The target was a phage GP46 family protein.

Target sequence: MDAGIDPTTGDLTGQRINTLANAVYIRLMTPLGTWWKDPTLGSRLHELRREKDRPRVGILAKQYAEQALQPLLDDDRAKAITVTVEQPHNGWLFLHIEIMDATGNPQVFRQPVRVI

Starting minibinder sequence: NNSHISPKRFRAVRRGLVRALKMISENPKYADALEKILFKLIPRLLEEYGPAIMARILKEVSVEAKKFNYLPAGPVKEQADKLEKLAALQ

Computed backbone of the complex, before any changes:
Amino acid sequence: MDAGIDPTTGDLTGQRINTLANAVYIRLMTPLGTWWKDPTLGSRLHELRREKDRPRVGILAKQYAEQALQPLLDDDRAKAITVTVEQPHNGWLFLHIEIMDATGNPQVFRQPVRVI
Amino acid sequence: NNSHISPKRFRAVRRGLVRALKMISENPKYADALEKILFKLIPRLLEEYGPAIMARILKEVSVEAKKFNYLPAGPVKEQADKLEKLAALQ
Repeated sequence: MDAGIDPTTGDLTGQRINTLANAVYIRLMTPLGTWWKDPTLGSRLHELRREKDRPRVGILAKQYAEQALQPLLDDDRAKAITVTVEQPHNGWLFLHIEIMDATGNPQVFRQPVRVI
Repeated sequence: NNSHISPKRFRAVRRGLVRALKMISENPKYADALEKILFKLIPRLLEEYGPAIMARILKEVSVEAKKFNYLPAGPVKEQADKLEKLAALQ
């Protein structure tokens, strides 16, 4: 959509390819409960900065990412989401996210997360 | 940060958001409903343009809204500051 802005419609038909990437980033990297007027936007990933237990941290990171991205499924902006985790033992964790978008196209995202 | 916006589109988004704040300020009877519409729109614009561009837009919106005493100029500035932090993490 290349129309002038209508801030009251809430309809951005013809969304650009990178809107899903921005949506994933914002939902993963915003601390849950801190978004203006929407306390349900965001994730608990920031709670993992205390990286004491490697296997537990990876399990929690997967769960927290899945919870944060669930609204994309609920809103039919994604048909399927698969999250896997890589833990290289250096205070970083990497989320590998495969999303089947609403048009049936696969999109892949890799999000680094600091867990120290 | 793979998003971009033309100068013309930047100005249109800024003007649209300032008009929305003006409507909220001038229609206190309907302000709650108008705010809900605005708060559904901002995340969609954020997804389209990314946190860096939206931080710039919201910062300019807050300055203009404050100049004309439109509500809620302060919360818009706070949101712009949060988006700057998110953009810096990319």

All structures and effects on binding described here came from a structure prediction model and are plausible estimates, not measurements.

Round 1 made three mutations in helix 2 of the starting binder: R44Y, L46T and E47Y. Arg44 had rested against the target's Arg77, and Leu46 against its Ile26 and Trp35. Glu47 had made a salt bridge with target Arg77, a backbone hydrogen bond to Asn22 and contact with Ala23. Predicted affinity decreased, and the variant could not be placed reliably on the target. Lost charge pairing or hydrophobic contact may have been responsible, but the mutations could not be judged separately.

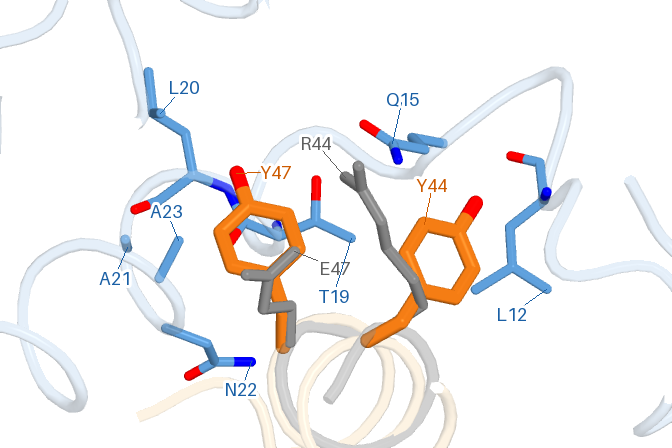
E47Y and R44Y overlaid on the starting pose near target Thr19, Asn22 and Ala23, with old side chains gray, new ones orange and target residues blue. Throughout, dashed lines are the polar contacts of just the one model drawn; the discussion ignores those that don't recur across predictions.

Round 2 returned to the starting design as the template, meaning the best design so far, and applied R44Q. This removed the positive charge beside target Arg77. Predicted binding was unchanged. Gln44 made no consistent contact, so any relief from charge repulsion may have been offset by lost packing.

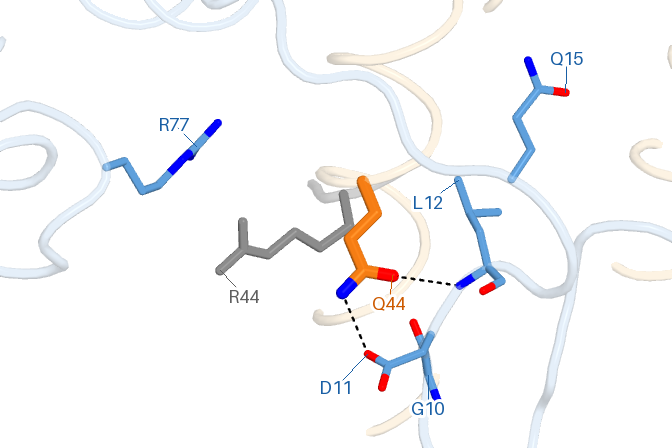
R44Q near target Leu12, Gln15 and Arg77.

In round 3, L17E put an acid in helix 1, where Leu17 had no regular contact with the target. The variant performed on a par with the template in silico and was not kept. Glu17 also stayed off the interface. Elsewhere, binder Pro51 met target Ile26 while binder Glu48 left target Thr19, apparently an even trade.

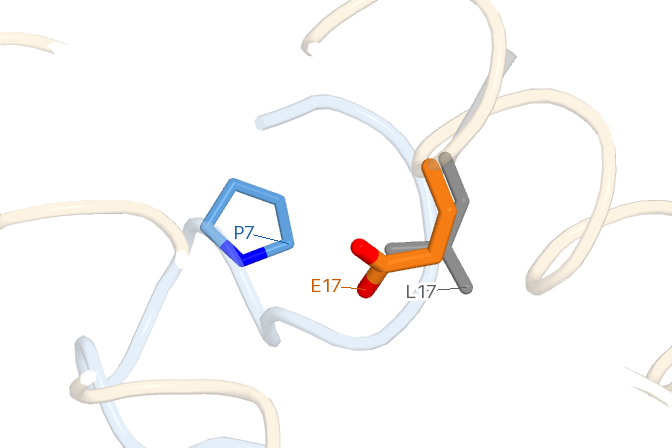
L17E with target Pro7.

Round 4 tested G16M at another helix 1 position that did not engage the target. Predicted affinity held level, and the template stayed. Met16 found no lasting partner on the target, which probably explains the result, although binder Phe39 picked up a contact with target Asp38.

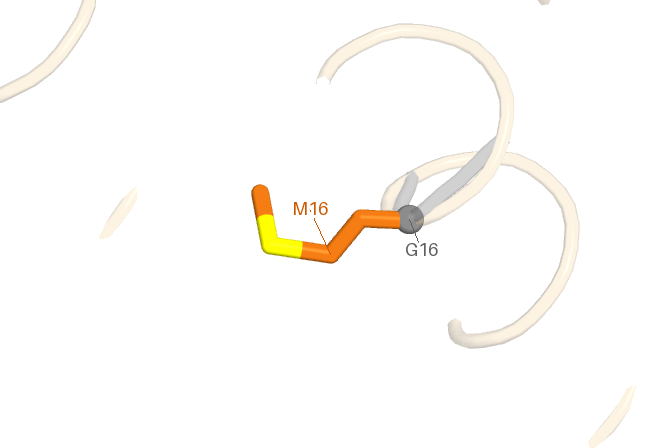
G16M, with the earlier binder overlaid on the variant's pose.

Round 5 combined E35L, P43I and E47R in helix 2. Glu35 had paired with target Lys37, Pro43 had grazed target Trp35, and Glu47 had paired with target Arg77. Predicted binding was greatly reduced, and no dependable binding mode emerged. Both acids were gone, and an arginine at 47 would be expected to repel target Arg77, though the loss could not be assigned to one mutation.

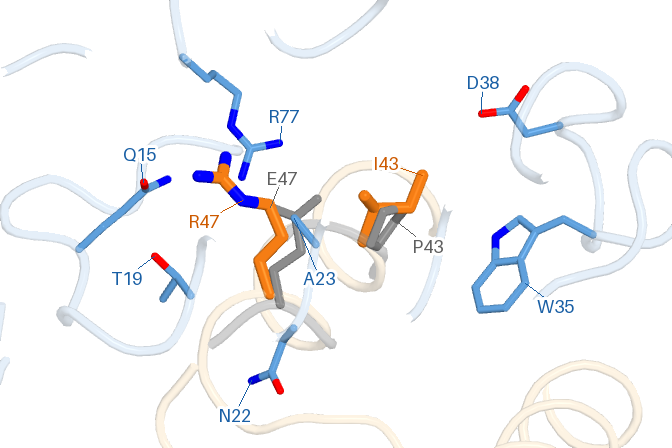
E47R and P43I overlaid on the template's pose near target Asn22, Trp35 and Arg77.

Round 6 introduced Q79Y in helix 4, where Gln79 lay against the target's Trp35 and Trp36. The variant underperformed by a wide margin in silico. Its position on the target was uncertain, but a rigid aromatic ring may simply have been too large for the space beside the tryptophans.

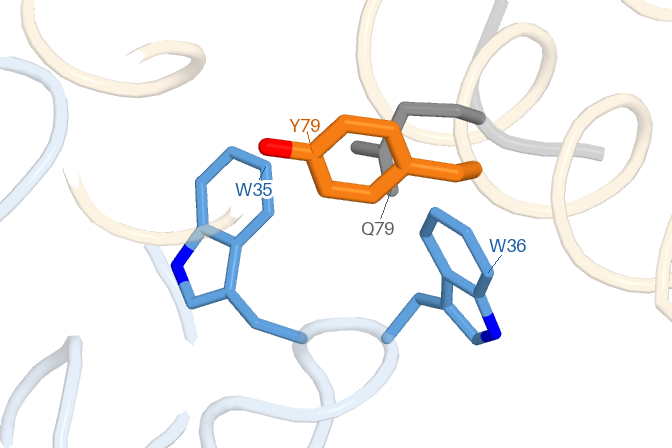
Q79Y beside target Trp35 and Trp36.

G16F, E47N and Q90P came together in round 7. Gly16 had been off the interface, Glu47 had engaged target Asn22, Ala23 and Arg77, and Gln90 had touched target Tyr25 and made a backbone hydrogen bond to it. Predicted affinity decreased sharply, with no well-defined complex. Neutral asparagine cannot form a salt bridge, and proline restricts the backbone, so either could have contributed.

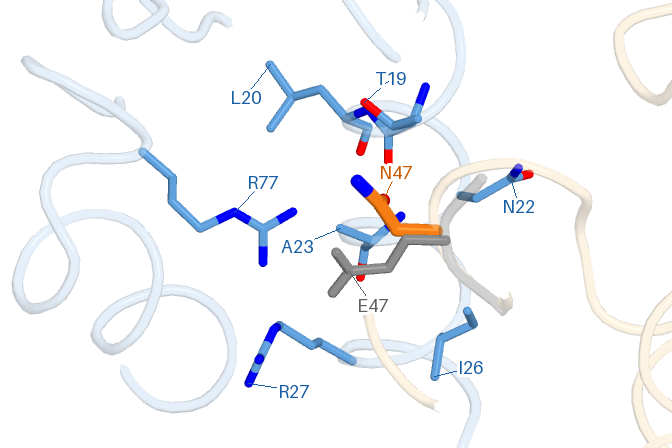
E47N overlaid on the template's pose among target Asn22, Ala23, Arg27 and Arg77.

Round 8 made K82H in helix 4. Lys82 had donated a hydrogen bond to the backbone of target Thr34. Predicted binding was improved, and this variant became the template. His82 hydrogen-bonded to target Thr30 and packed against it. The binder shifted, bringing its Leu86 onto target Ile26, while its Glu48 left target Thr19 and its Gln90 lost the hydrogen bond to target Tyr25. A compact ring offering both polar and packing contacts probably suited this spot better than a flexible lysine.

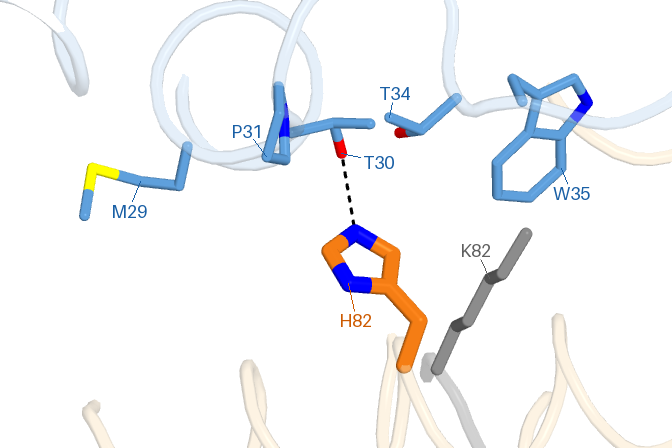
K82H near target Thr30, Pro31 and Thr34.

In round 9, P75K replaced a helix 4 proline that rested on target Trp36. Predicted affinity increased substantially, and the mutation joined K82H in the template. Lys75 lay on the same tryptophan, so the contacts alone did not explain the gain. Lysine may have made the helix more regular, and its long, positively charged side chain is generally a good partner for an indole ring.

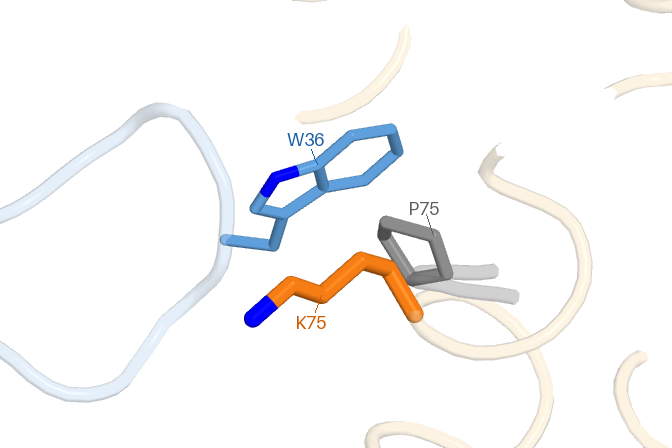
P75K beside target Trp36.

Round 10 tried M23I in helix 1, where the binder's Met23 had no persistent target contact. Predicted binding was essentially unchanged, and the template was retained. Ile23 likewise stayed clear of the target, as might be expected of a hydrophobic swap away from the interface.

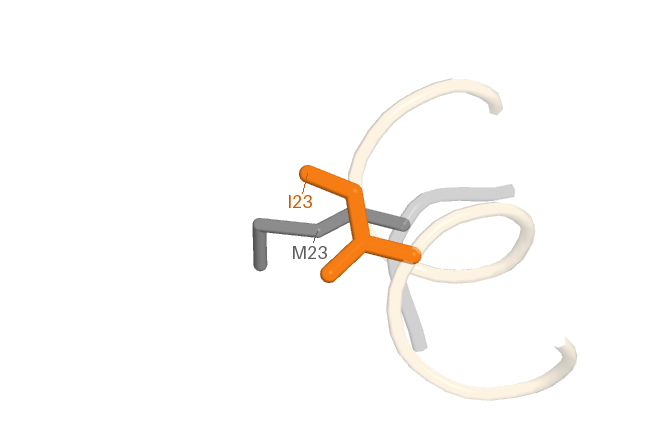
M23I in the binder.

Round 11 tested E35F. In the template, Glu35 lay against target Trp36 and Lys37 and formed a salt bridge with the lysine. The variant heavily underperformed in silico. Phe35 kept only the tryptophan contact, and the binder moved. Its Phe39 reached target Lys37 but lost a backbone hydrogen bond to target Trp35, while its Asp32 and Lys36 both parted from Lys37. The bulky ring seems to have disturbed a whole cluster of interactions, beyond removing the charge.

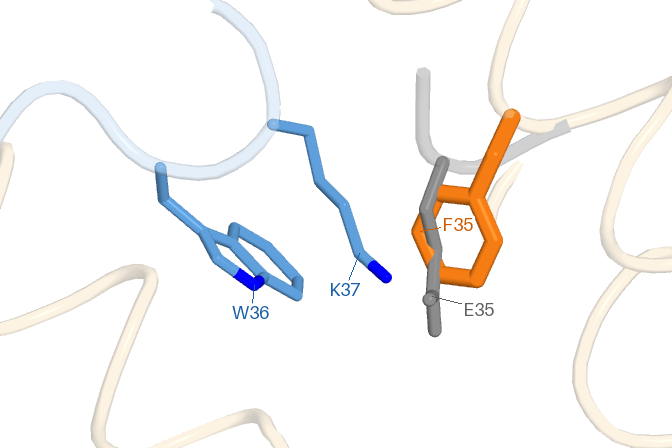
E35F beside target Trp36 and Lys37.

The mutation in round 12 was L46R. Leu46 had sat against target Ile26 and Trp35, with a backbone hydrogen bond to Asn22. Predicted affinity decreased steeply, and the model found no convincing placement. A long, charged side chain was probably hard to accommodate against this hydrophobic patch.

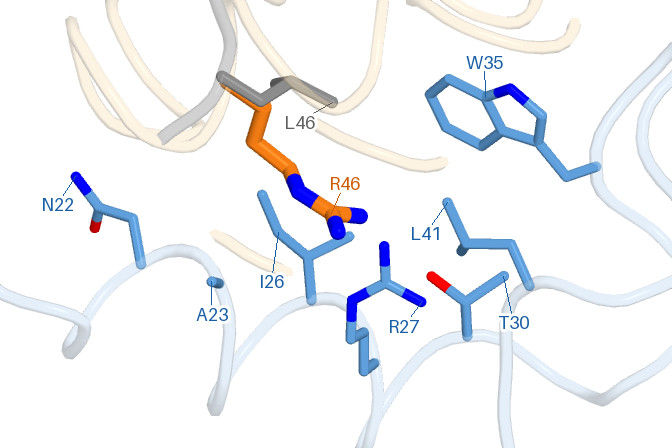
L46R overlaid on the template's pose near target Ile26, Arg27 and Trp35.

Round 13 combined M23I, L46A and P72Y. Met23 had been away from the target, Leu46 on target Ile26 and Trp35, and Pro72 on target Trp36. The variant outperformed the template in silico, and all three mutations were carried forward. Ala46 only brushed target Asn22 and Ile26, and Tyr72 lay against Trp36. In the shifted pose, binder Glu47 gained packing with target Asn22 and a salt bridge with Arg27. Binder Leu71 reached target Trp36 as binder Gln79 let go of it. The smaller residue at 46 may have let helix 2 settle differently, though this round alone could not apportion credit.

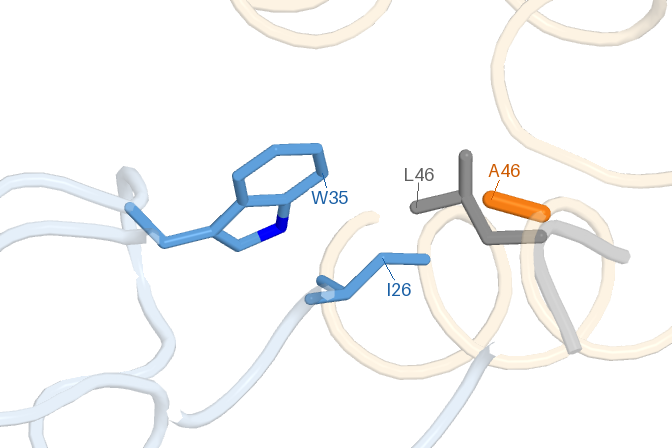
L46A near target Ile26 and Trp35.

Round 14 applied A46L, restoring leucine where alanine had made only glancing contact with target Asn22 and Ile26. Predicted binding was strongly reduced, so Ala46 stayed. Leu46 again met target Ile26 and Trp35, and binder Gln79 returned to Trp36. However, the binder's Glu47, Leu71 and Leu83 lost their packing with the target's Asn22, Trp36 and Ile26, respectively. This reversal isolated alanine as important in this template. Leucine probably acted as a wedge, making more contact locally at the expense of the wider fit.

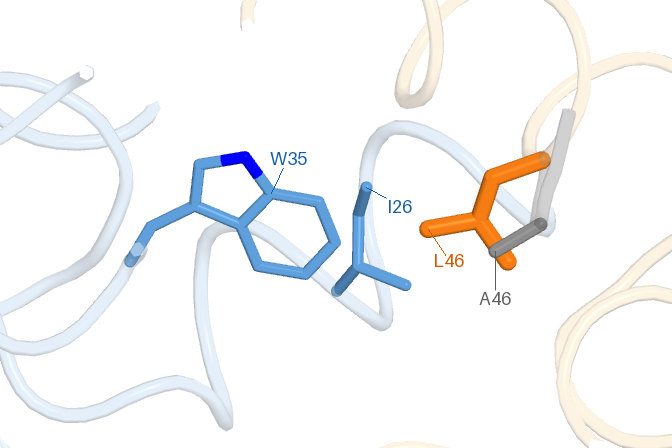
A46L near target Ile26 and Trp35.

Round 15 brought together E35A, P43I and H82I. Glu35 had paired with target Lys37, Pro43 had rested on target Trp35 and Leu41, and His82 had hydrogen-bonded to target Thr30. Predicted affinity stayed about the same, and none was adopted. Ala35 still touched target Trp36 and Lys37, Ile43 added target Asp38, and Ile82 lay on target Thr34 and Trp35. Binder Gln79 gained a hydrogen bond to the backbone of target Trp36, while binder Glu47, Leu71 and Leu83 lost some packing. The salt bridge at 35 and the hydrogen bond at 82 thus appeared dispensable here, perhaps because the new contacts compensated.

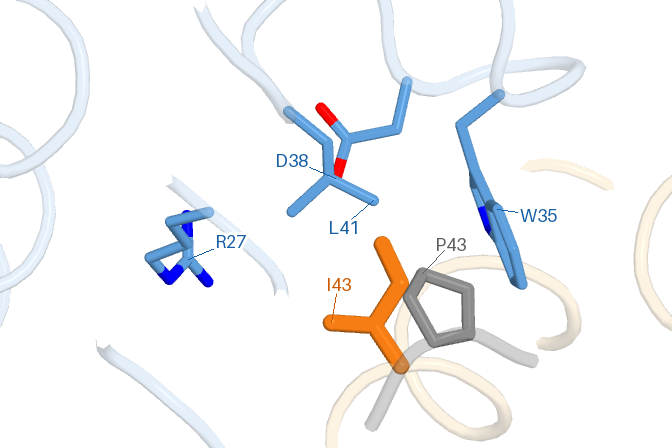
P43I among target Arg27, Trp35, Asp38 and Leu41.

In round 16, the mutations were E35F, K36Y and H82E. The binder's Glu35 and Lys36 had both contacted target Lys37, and its His82 had engaged target Thr30. The variant underperformed severely in silico and had no trustworthy pose. E35F had been costly by itself on an earlier template and may have sufficed here, leaving the effects of the other two unknown.

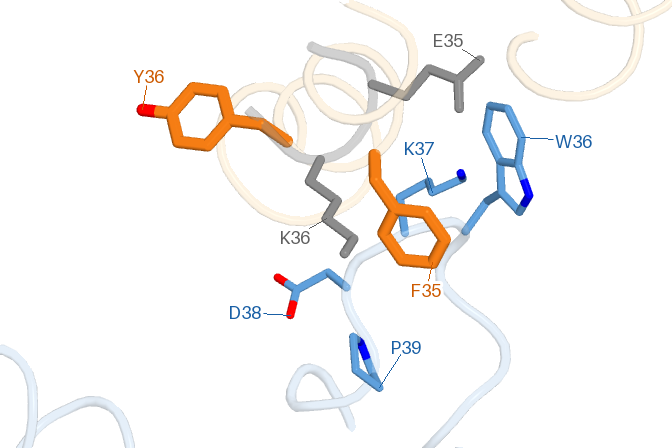
E35F and K36Y overlaid on the template's pose near target Trp36, Lys37 and Asp38.

Round 17 tested P43I alone, at the proline lying on target Trp35 and Leu41. Predicted binding was unchanged, and proline was kept. Ile43 covered the same residues, although the binder's Lys40, Glu47 and Leu71 lost packing with the target's Asp38, Asn22 and Trp36, respectively. Either nonpolar side chain seemed adequate for this patch.

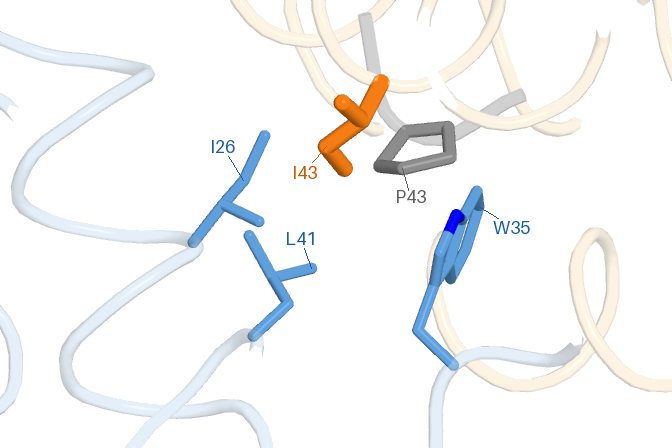
P43I near target Ile26, Trp35 and Leu41.

Round 18 made L86F in helix 4. Leu86 had nestled among target Tyr25, Ile26 and Met29, with a backbone hydrogen bond to Tyr25. There was a large decrease in predicted affinity, and the mutation was dropped. No reliable complex was available to inspect, but the broad, flat ring may not have fitted a site that accepted branched leucine.

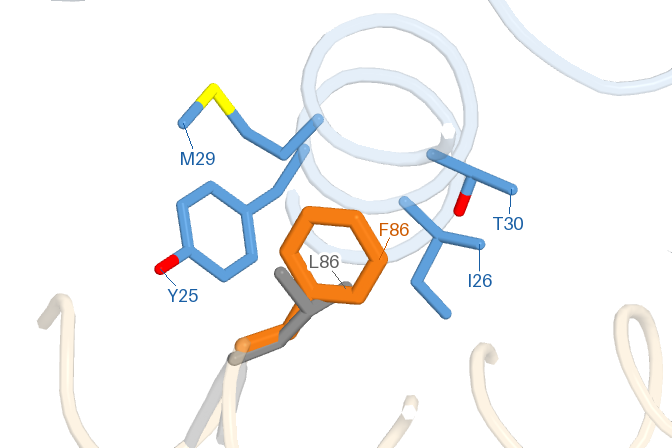
L86F overlaid on the template's pose near target Tyr25, Ile26 and Met29.

The best design overall came from round 13 and carried M23I, L46A, P72Y, P75K and K82H. It far outperformed the starting design in silico.

Final sequence: NNSHISPKRFRAVRRGLVRALKIISENPKYADALEKILFKLIPRLAEEYGPAIMARILKEVSVEAKKFNYLYAGKVKEQADHLEKLAALQ

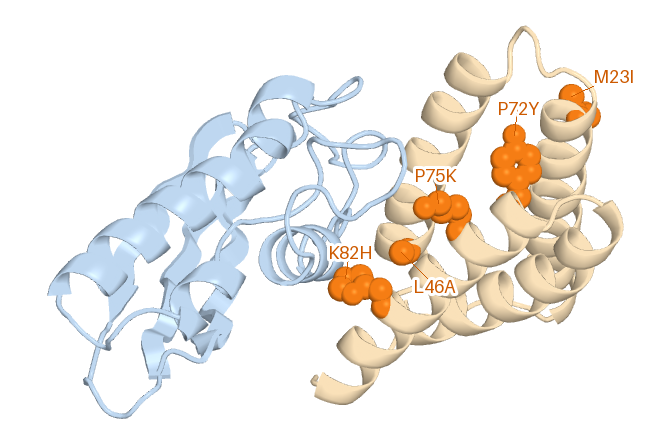
The final complex, with the target pale blue, the binder pale orange and side chains that differ from the start shown as orange spheres.

Taken together, the predictions favored a binder whose helices 2 and 4 surrounded the target's loop tryptophans. Binder Ile42, Pro43, Gln79 and Leu83 covered target Trp35, while binder Glu35, Phe39, Leu71, Tyr72 and Lys75 covered target Trp36. The best-supported preferences in the binder were lysine over proline at 75, histidine over lysine at 82, and a small alanine at 46 facing target Ile26. Tyr72 was never tested alone. Position 43 accepted proline or isoleucine, and leucine at 86 suited the hydrophobic patch of target Tyr25, Ile26 and Met29.

Around this core, the favored design set acids against the target's basic residues: binder Glu47 against Arg27 and Arg77, and binder Asp32 and Glu35 against Lys37. Every variant lacking Glu47 had reduced predicted binding, though each also carried other mutations, whereas alanine at 35 was tolerated in one combination. The predictions argued against bulky aromatic rings at binder positions 35, 79 and 86, and against arginine or, in the final setting, leucine at 46. The single mutations in helix 1, away from the interface, made little predicted difference.